Substitutions in a nanobody designed against a bacterial ATP synthase subunit

The target was a bacterial protein containing the N-terminal domain of the ATP synthase F1 delta/epsilon subunit: MFLDVTMLSPVGVLFEGRARSVIVPGEQGEFEIMPFHKRILSRLVSGQLHIDEKSFPVHRGIIKVNQNRVTIVAEEE

The starting binder was a nanobody (VHH): DVQLVESGGGLVQPGGSLRLSCVASGFTFSKYEMGWVRQAPGKGLEWVSYIFQLGTTIYADSVEGRFAISRDNAKNTLYLQMNRLKPEDTAVYYCAKEYLGLGITEEELRPIAGQGTQVTVSS

Predicted structure:
Amino acid sequence: MFLDVTMLSPVGVLFEGRARSVIVPGEQGEFEIMPFHKRILSRLVSGQLHIDEKSFPVHRGIIKVNQNRVTIVAEEE
Amino acid sequence: DVQLVESGGGLVQPGGSLRLSCVASGFTFSKYEMGWVRQAPGKGLEWVSYIFQLGTTIYADSVEGRFAISRDNAKNTLYLQMNRLKPEDTAVYYCAKEYLGLGITEEELRPIAGQGTQVTVSS
């Protein structure tokens, strides 16, 4: 059970690969994406984004999820 | 007051291209994320694309690879280059300030978007 994750920033690709979970700082609080998550498009706010055990600071961003494909676009500040 | 004026729509054959423009005033354009939404005849609003202050972009799956959003902060202008147009791209296209929202209503969109520009893709 894996997500296919791509995380992009203005400076390039921050992550590209498979992951078991992604935890993101959403507008209504932190939430987790696991395999077979429903399709979403959500804004990210300041906080820490986790792709499995890796952590990335985010100031603003977007997460798009469809059929285990996760696209994250983020700016650090 | 936020003012956004879309232009560049028209009638085009399938496979064709159009470039939409949106001239902004009433706010510091460079400090805000901007986006495009569209509304097909008889349908709800559909998010198309978004661009961040530093130029990072994201697209709806239905247009990825065909459309390109860009901005020119010196001209307070947002662009949408639409290539390989399909009949299902037929819609009124709206430029919106800070907009990101599945499920936004027309009433919620009206104060943060322009009047729209019609794109019709038909043979």

Residues are numbered sequentially along each chain, without an antibody numbering scheme. All structures and effects described here were computed, and none was confirmed by experiment.

The site lay mostly on the target's strands, with hydrophobic Leu41, Ile62 and Val73 among charged Arg43, Arg60, Lys64 and Glu75. The binder covered the hydrophobic part with Trp47, Tyr50, Phe52, Thr56, Ile58, Leu100 and Leu102. Its Glu33 formed a salt bridge with target Arg43, while its Asp61 and Glu64 paired with target Lys64. Each round altered the working design, meaning the best design so far, and was compared with it.

Round 1 combined L54E, Y99F and L100R, and predicted affinity was lower. Binder Leu54 had rested against target Pro10 and Glu75, Tyr99 had grazed target Arg43, and Leu100 had covered target Leu41, Arg43 and Ile62. The variant could not be placed reliably. Glutamate near Glu75 and arginine near Arg43 may both have been repelled, although their effects could not be separated.

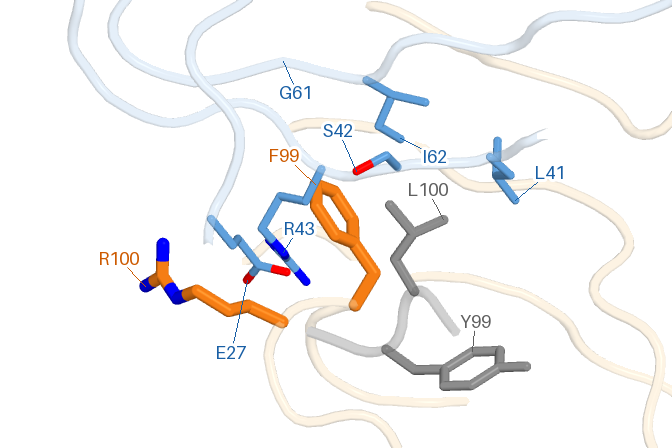
L100R and Y99F are overlaid on the earlier pose, with old side chains gray, new ones orange and target residues, including Leu41, Arg43 and Ile62, blue. Each close-up shows one of several predicted models, with close polar atoms joined by dashes; a bond that most other predictions lack is treated as absent in the text.

In round 2, E33I, Q53L and T56F were predicted to destabilize the complex. No dependable pose emerged. Isoleucine could not keep the salt bridge to target Arg43, and phenylalanine added bulk where threonine had met target Val73. Either could have mattered, whereas binder Gln53 had only brushed target Arg60 and Glu75.

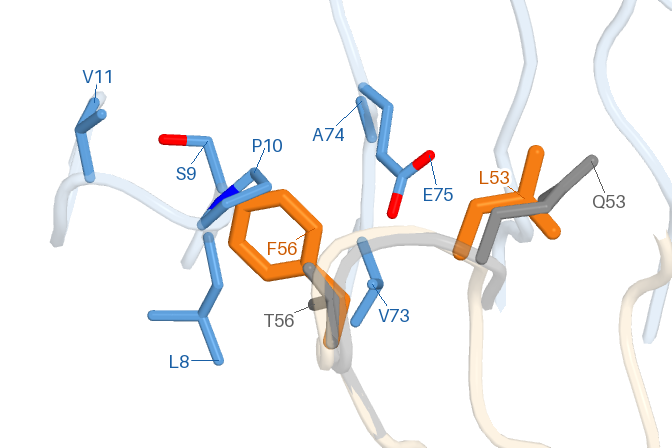
T56F and Q53L are overlaid on the earlier pose near target Pro10, Val73 and Glu75.

Round 3 tested L54N alone, and the variant was predicted to bind more weakly. Leucine had touched target Pro10 and Glu75, with a backbone hydrogen bond to the latter. The smaller, polar asparagine perhaps offered too little hydrocarbon surface, but its placement was uncertain.

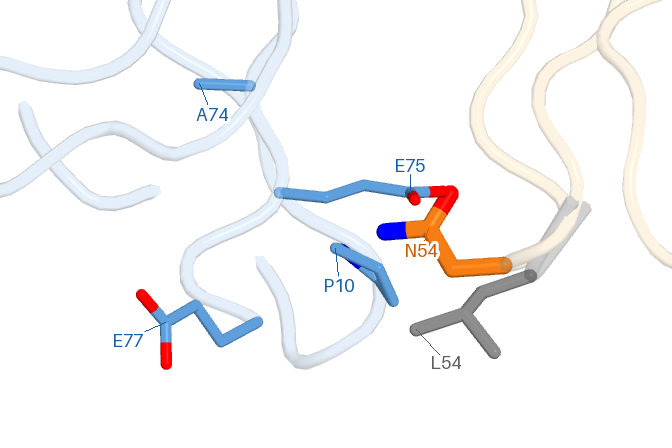
L54N is overlaid on the earlier pose beside target Pro10, Glu75 and Glu77.

With Q53E in round 4, predicted affinity was lower, so the starting sequence remained the working design. Glutamine had lain at the edge of target Arg60 and Glu75. A negative charge might attract the first and repel the second, and no reliable pose showed how these balanced.

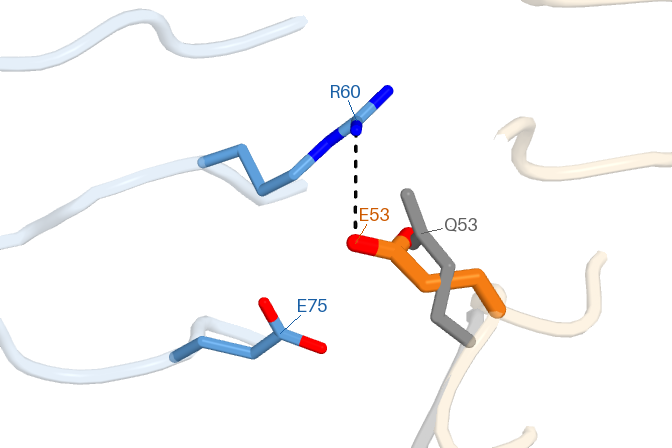
Q53E is shown with target Arg60 and Glu75.

Round 5 brought together F52M, L54K and I58L, and the variant was predicted to bind far more tightly. Binder Met52 kept phenylalanine's contacts with target Arg60, Gly61, Val73 and Glu75 but gave up Ile62. Binder Lys54 preserved leucine's packing and backbone hydrogen bond. Binder Leu58 still met target Ile62 and Val73 and now reached Lys64 and Thr71, while binder Leu102 gained target Arg39.

Lysine plausibly suited its position because it offers a hydrocarbon stem for target Pro10 and a positive tip near an acidic stretch. Flexible methionine and differently branched leucine may also have settled more easily onto the strands. No substitution could be credited individually, and all three entered the working design.

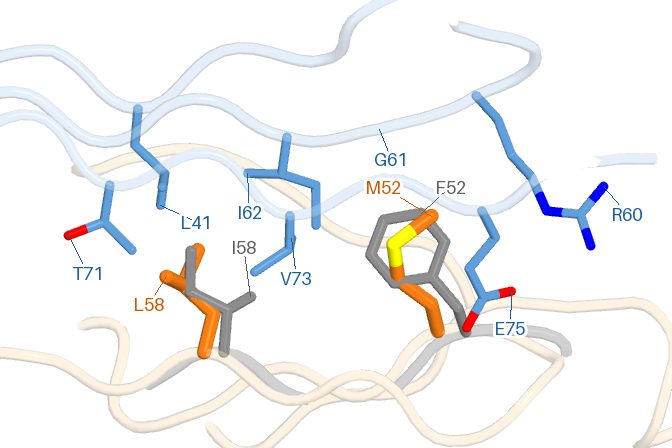
F52M and I58L are shown with target Arg60, Ile62, Thr71 and Val73.

Round 6 introduced G55Y, T56W and Y59W, which were predicted to destabilize the complex greatly. In the working design, binder Gly55 and Tyr59 made backbone hydrogen bonds to target Glu75 and Lys64, respectively. Binder Thr56 now nestled against target Leu8, Ser9, Val73 and Glu75, hydrogen bonding to Glu75 through both backbone and side chain. Larger rings may have crowded this close approach, though the variant's pose was unresolved.

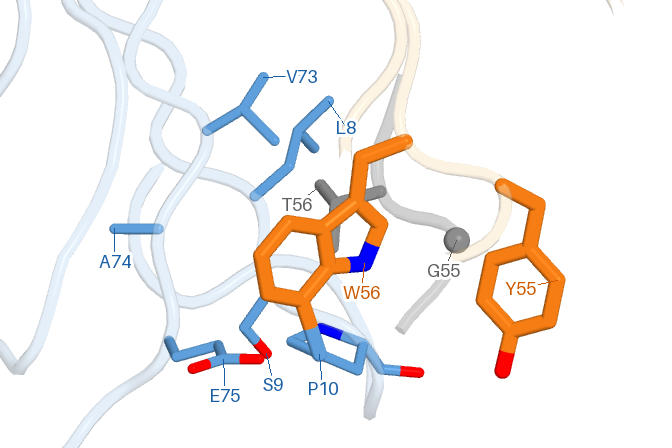
T56W and G55Y are shown with target Leu8, Pro10, Val73 and Glu75.

Round 7 isolated T56W, and predicted affinity was far lower. This substitution was enough to leave the binder without a reliable placement. Tryptophan lacks the hydroxyl that bonded to target Glu75 and was probably too large for threonine's space.

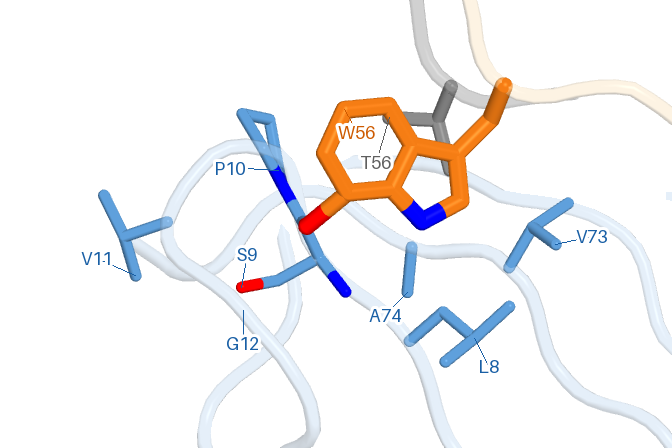
T56W is shown with target Leu8, Ser9, Pro10 and Val73.

The round 8 variant, carrying T56Y, Y99N and L102I, was predicted to bind much more weakly. Its contacts could not be established. Binder Tyr99 had been peripheral, while Leu102 had lain along target Arg39, Ile40 and Leu41. Tyrosine at binder position 56 holds its hydroxyl much farther out than threonine does and may have missed target Glu75, but the other substitutions could also have contributed.

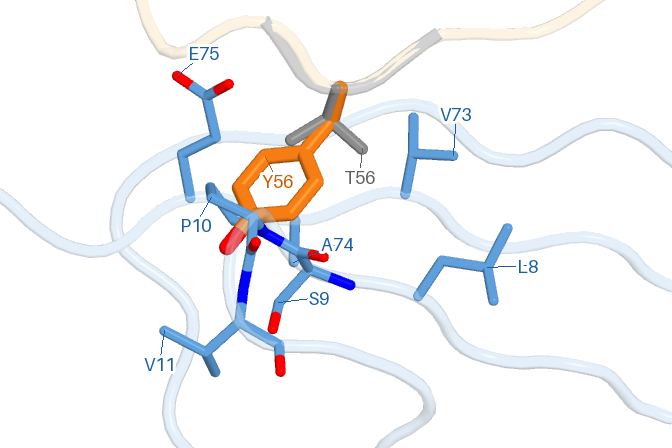
T56Y is overlaid on the earlier pose near target Leu8, Val73 and Glu75.

Round 9 tried T56I, L100V and L102P, and predicted affinity fell sharply. The pose shifted, leaving binder Ile56 with only target Leu8 and no hydrogen bonds to Glu75. Binder Val100 scarcely reached target Ile62, and binder Pro102 sat against target Leu41 and Ile62. Binder Met52 lost target Arg60 and Glu75, and binder Glu33 came near the like-charged Glu75. The disruption thus extended well beyond the substituted positions.

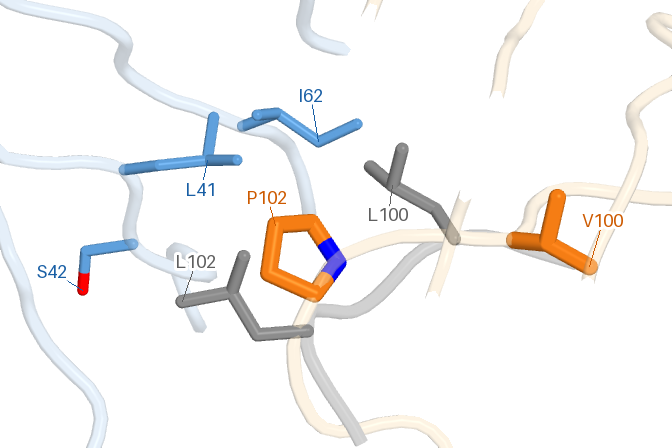
L102P and L100V are shown with target Leu41, Ser42 and Ile62, with the old binder overlaid on the new pose.

In round 10, L100V alone was predicted to stabilize the complex, and it joined the working design. Valine retained leucine's contacts with target Leu41, Ser42, Arg43 and Ile62, and binder Tyr50 gained contact with Leu41. The shorter side chain may have let its neighbours approach more closely. The loss in round 9 therefore probably arose from the other substitutions or from the combination.

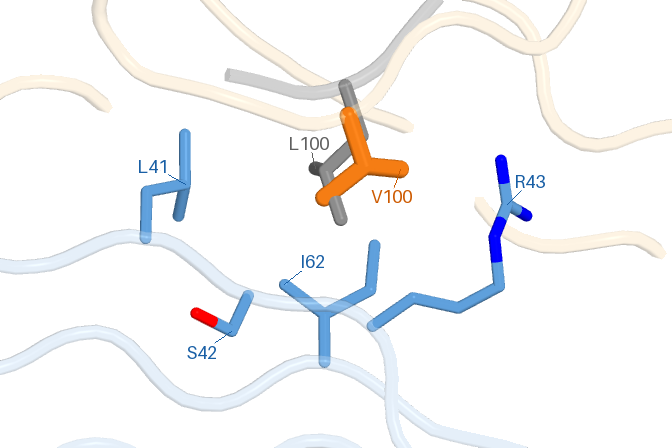
L100V is shown with target Leu41, Ser42, Arg43 and Ile62.

Round 11 made T56L, and the binder was predicted to bind far more weakly. Leucine touched target Leu8, Ser9, Pro10, Val73 and Ala74 but lost threonine's hydrogen bonds to Glu75. As the pose moved, binder Gln53 lost its backbone bond to Glu75, and binder Val100 left target Arg43 and Ile62. A new salt bridge from binder Glu98 to Arg43 evidently did not compensate. Hydrophobic contact seemed a poor exchange for threonine's polar anchoring.

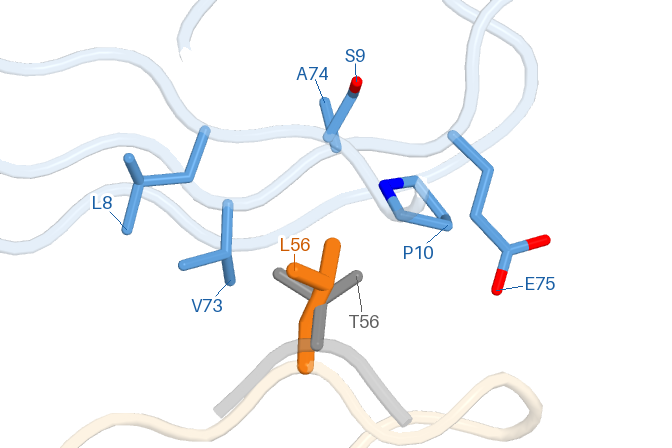
T56L is shown with target Leu8, Pro10, Val73 and Glu75.

Round 12 repeated Q53E on the newer working design, and predicted affinity was much lower. Glutamine by now had a hydrogen bond to target Arg60. Glutamate turned this into a salt bridge but placed its charge close to target Glu75, and binder Tyr50 lost target Leu41. Repulsion may have outweighed the new attraction, which would also fit round 4.

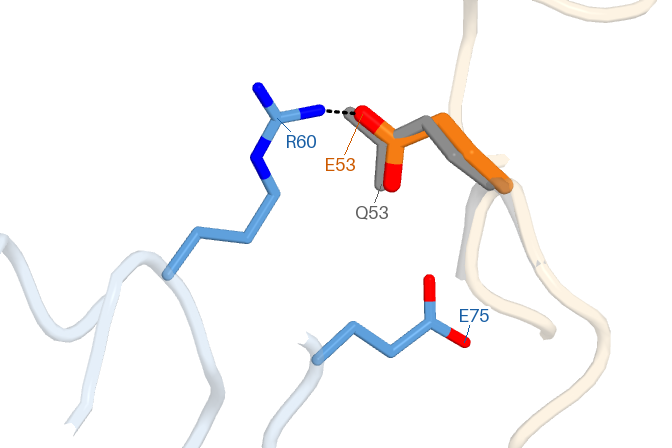
Q53E is shown beside target Arg60 and Glu75.

K54H, in round 13, was predicted to destabilize the complex markedly. In the working design, lysine formed a salt bridge with target Glu77 as well as contacting Pro10 and Glu75. Histidine, shorter and mostly uncharged, kept only Pro10. Binder Gln53 also lost its backbone bond to Glu75, and binder Thr56 lost target Leu8 and Ser9, suggesting that lysine helped to seat the whole loop.

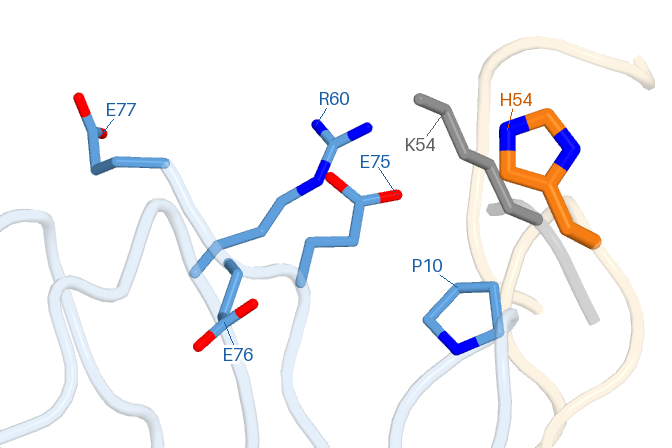
K54H is shown with target Pro10, Glu75 and Glu77.

Round 14 combined G55Y, T56Y and T57Y, giving far lower predicted affinity. Binder Gly55 and Thr56 had bonded to target Glu75, whereas Thr57 had only skimmed target Val73. No trustworthy pose was found, possibly because consecutive rings could not fit where the loop lay so close to the target.

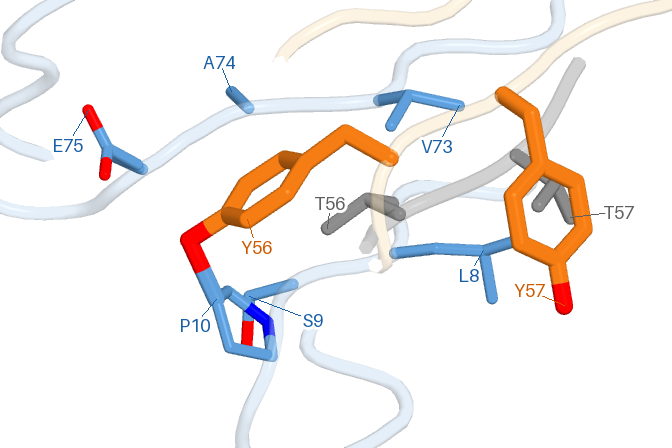
T56Y and T57Y are shown with target Leu8, Val73 and Glu75.

With K54F, G55N and V100L in round 15, the variant was predicted to bind much more weakly. Binder Phe54 lay against target Pro10, Ala74 and Glu75 without lysine's salt bridge or backbone bond. Binder Asn55 made no lasting contact, Gln53 lost its backbone bond, and Met52 traded target Arg60 and Glu75 for Ile62. Binder Leu100 touched the same residues as valine, although it reversed a favorable substitution. The loosened hold around target Glu75 probably explained much of the loss.

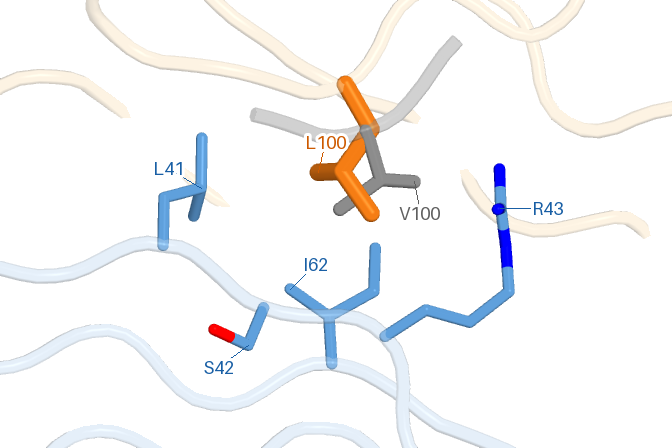
V100L is shown with target Leu41, Ser42, Arg43 and Ile62.

Round 16 tested E33R, which was predicted to destabilize the complex severely. Glutamate had paired with target Arg43, and arginine presumably replaced that attraction with repulsion, though the variant could not be positioned with confidence.

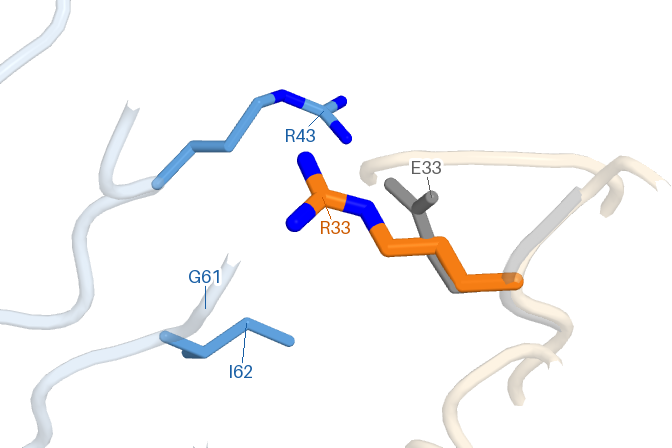
E33R is overlaid on the earlier pose near target Arg43, Gly61 and Ile62.

The best design was that of round 10, carrying F52M, L54K, I58L and L100V. It was predicted to bind far more tightly than the start, with moderate confidence in the modelled interface.

Its sequence was: DVQLVESGGGLVQPGGSLRLSCVASGFTFSKYEMGWVRQAPGKGLEWVSYIMQKGTTLYADSVEGRFAISRDNAKNTLYLQMNRLKPEDTAVYYCAKEYVGLGITEEELRPIAGQGTQVTVSS

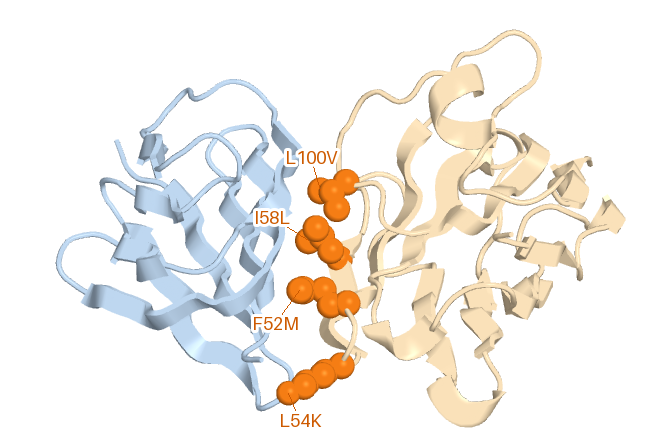
The final complex is shown with the target pale blue, the binder pale orange and the side chains that differ from the start as orange spheres.

Overall, the predictions favored a binder whose residues 53 to 56 hydrogen bonded closely around target Glu75. That meant neutral glutamine at 53, a long, positive lysine at 54 reaching target Glu77, and a small, hydroxyl-bearing threonine at 56. Glycine was retained at 55, although it was never varied alone. Over the target's hydrophobic strands, the predictions favored valine at binder position 100 and, as a set with Lys54, methionine at 52 and leucine at 58. They also favored an acid at binder position 33 facing target Arg43, while the acids facing target Lys64 persisted untested. The changes to avoid were bulky or purely hydrophobic side chains at 56, shorter polar ones at 54, and like charges beside target Arg43 or Glu75.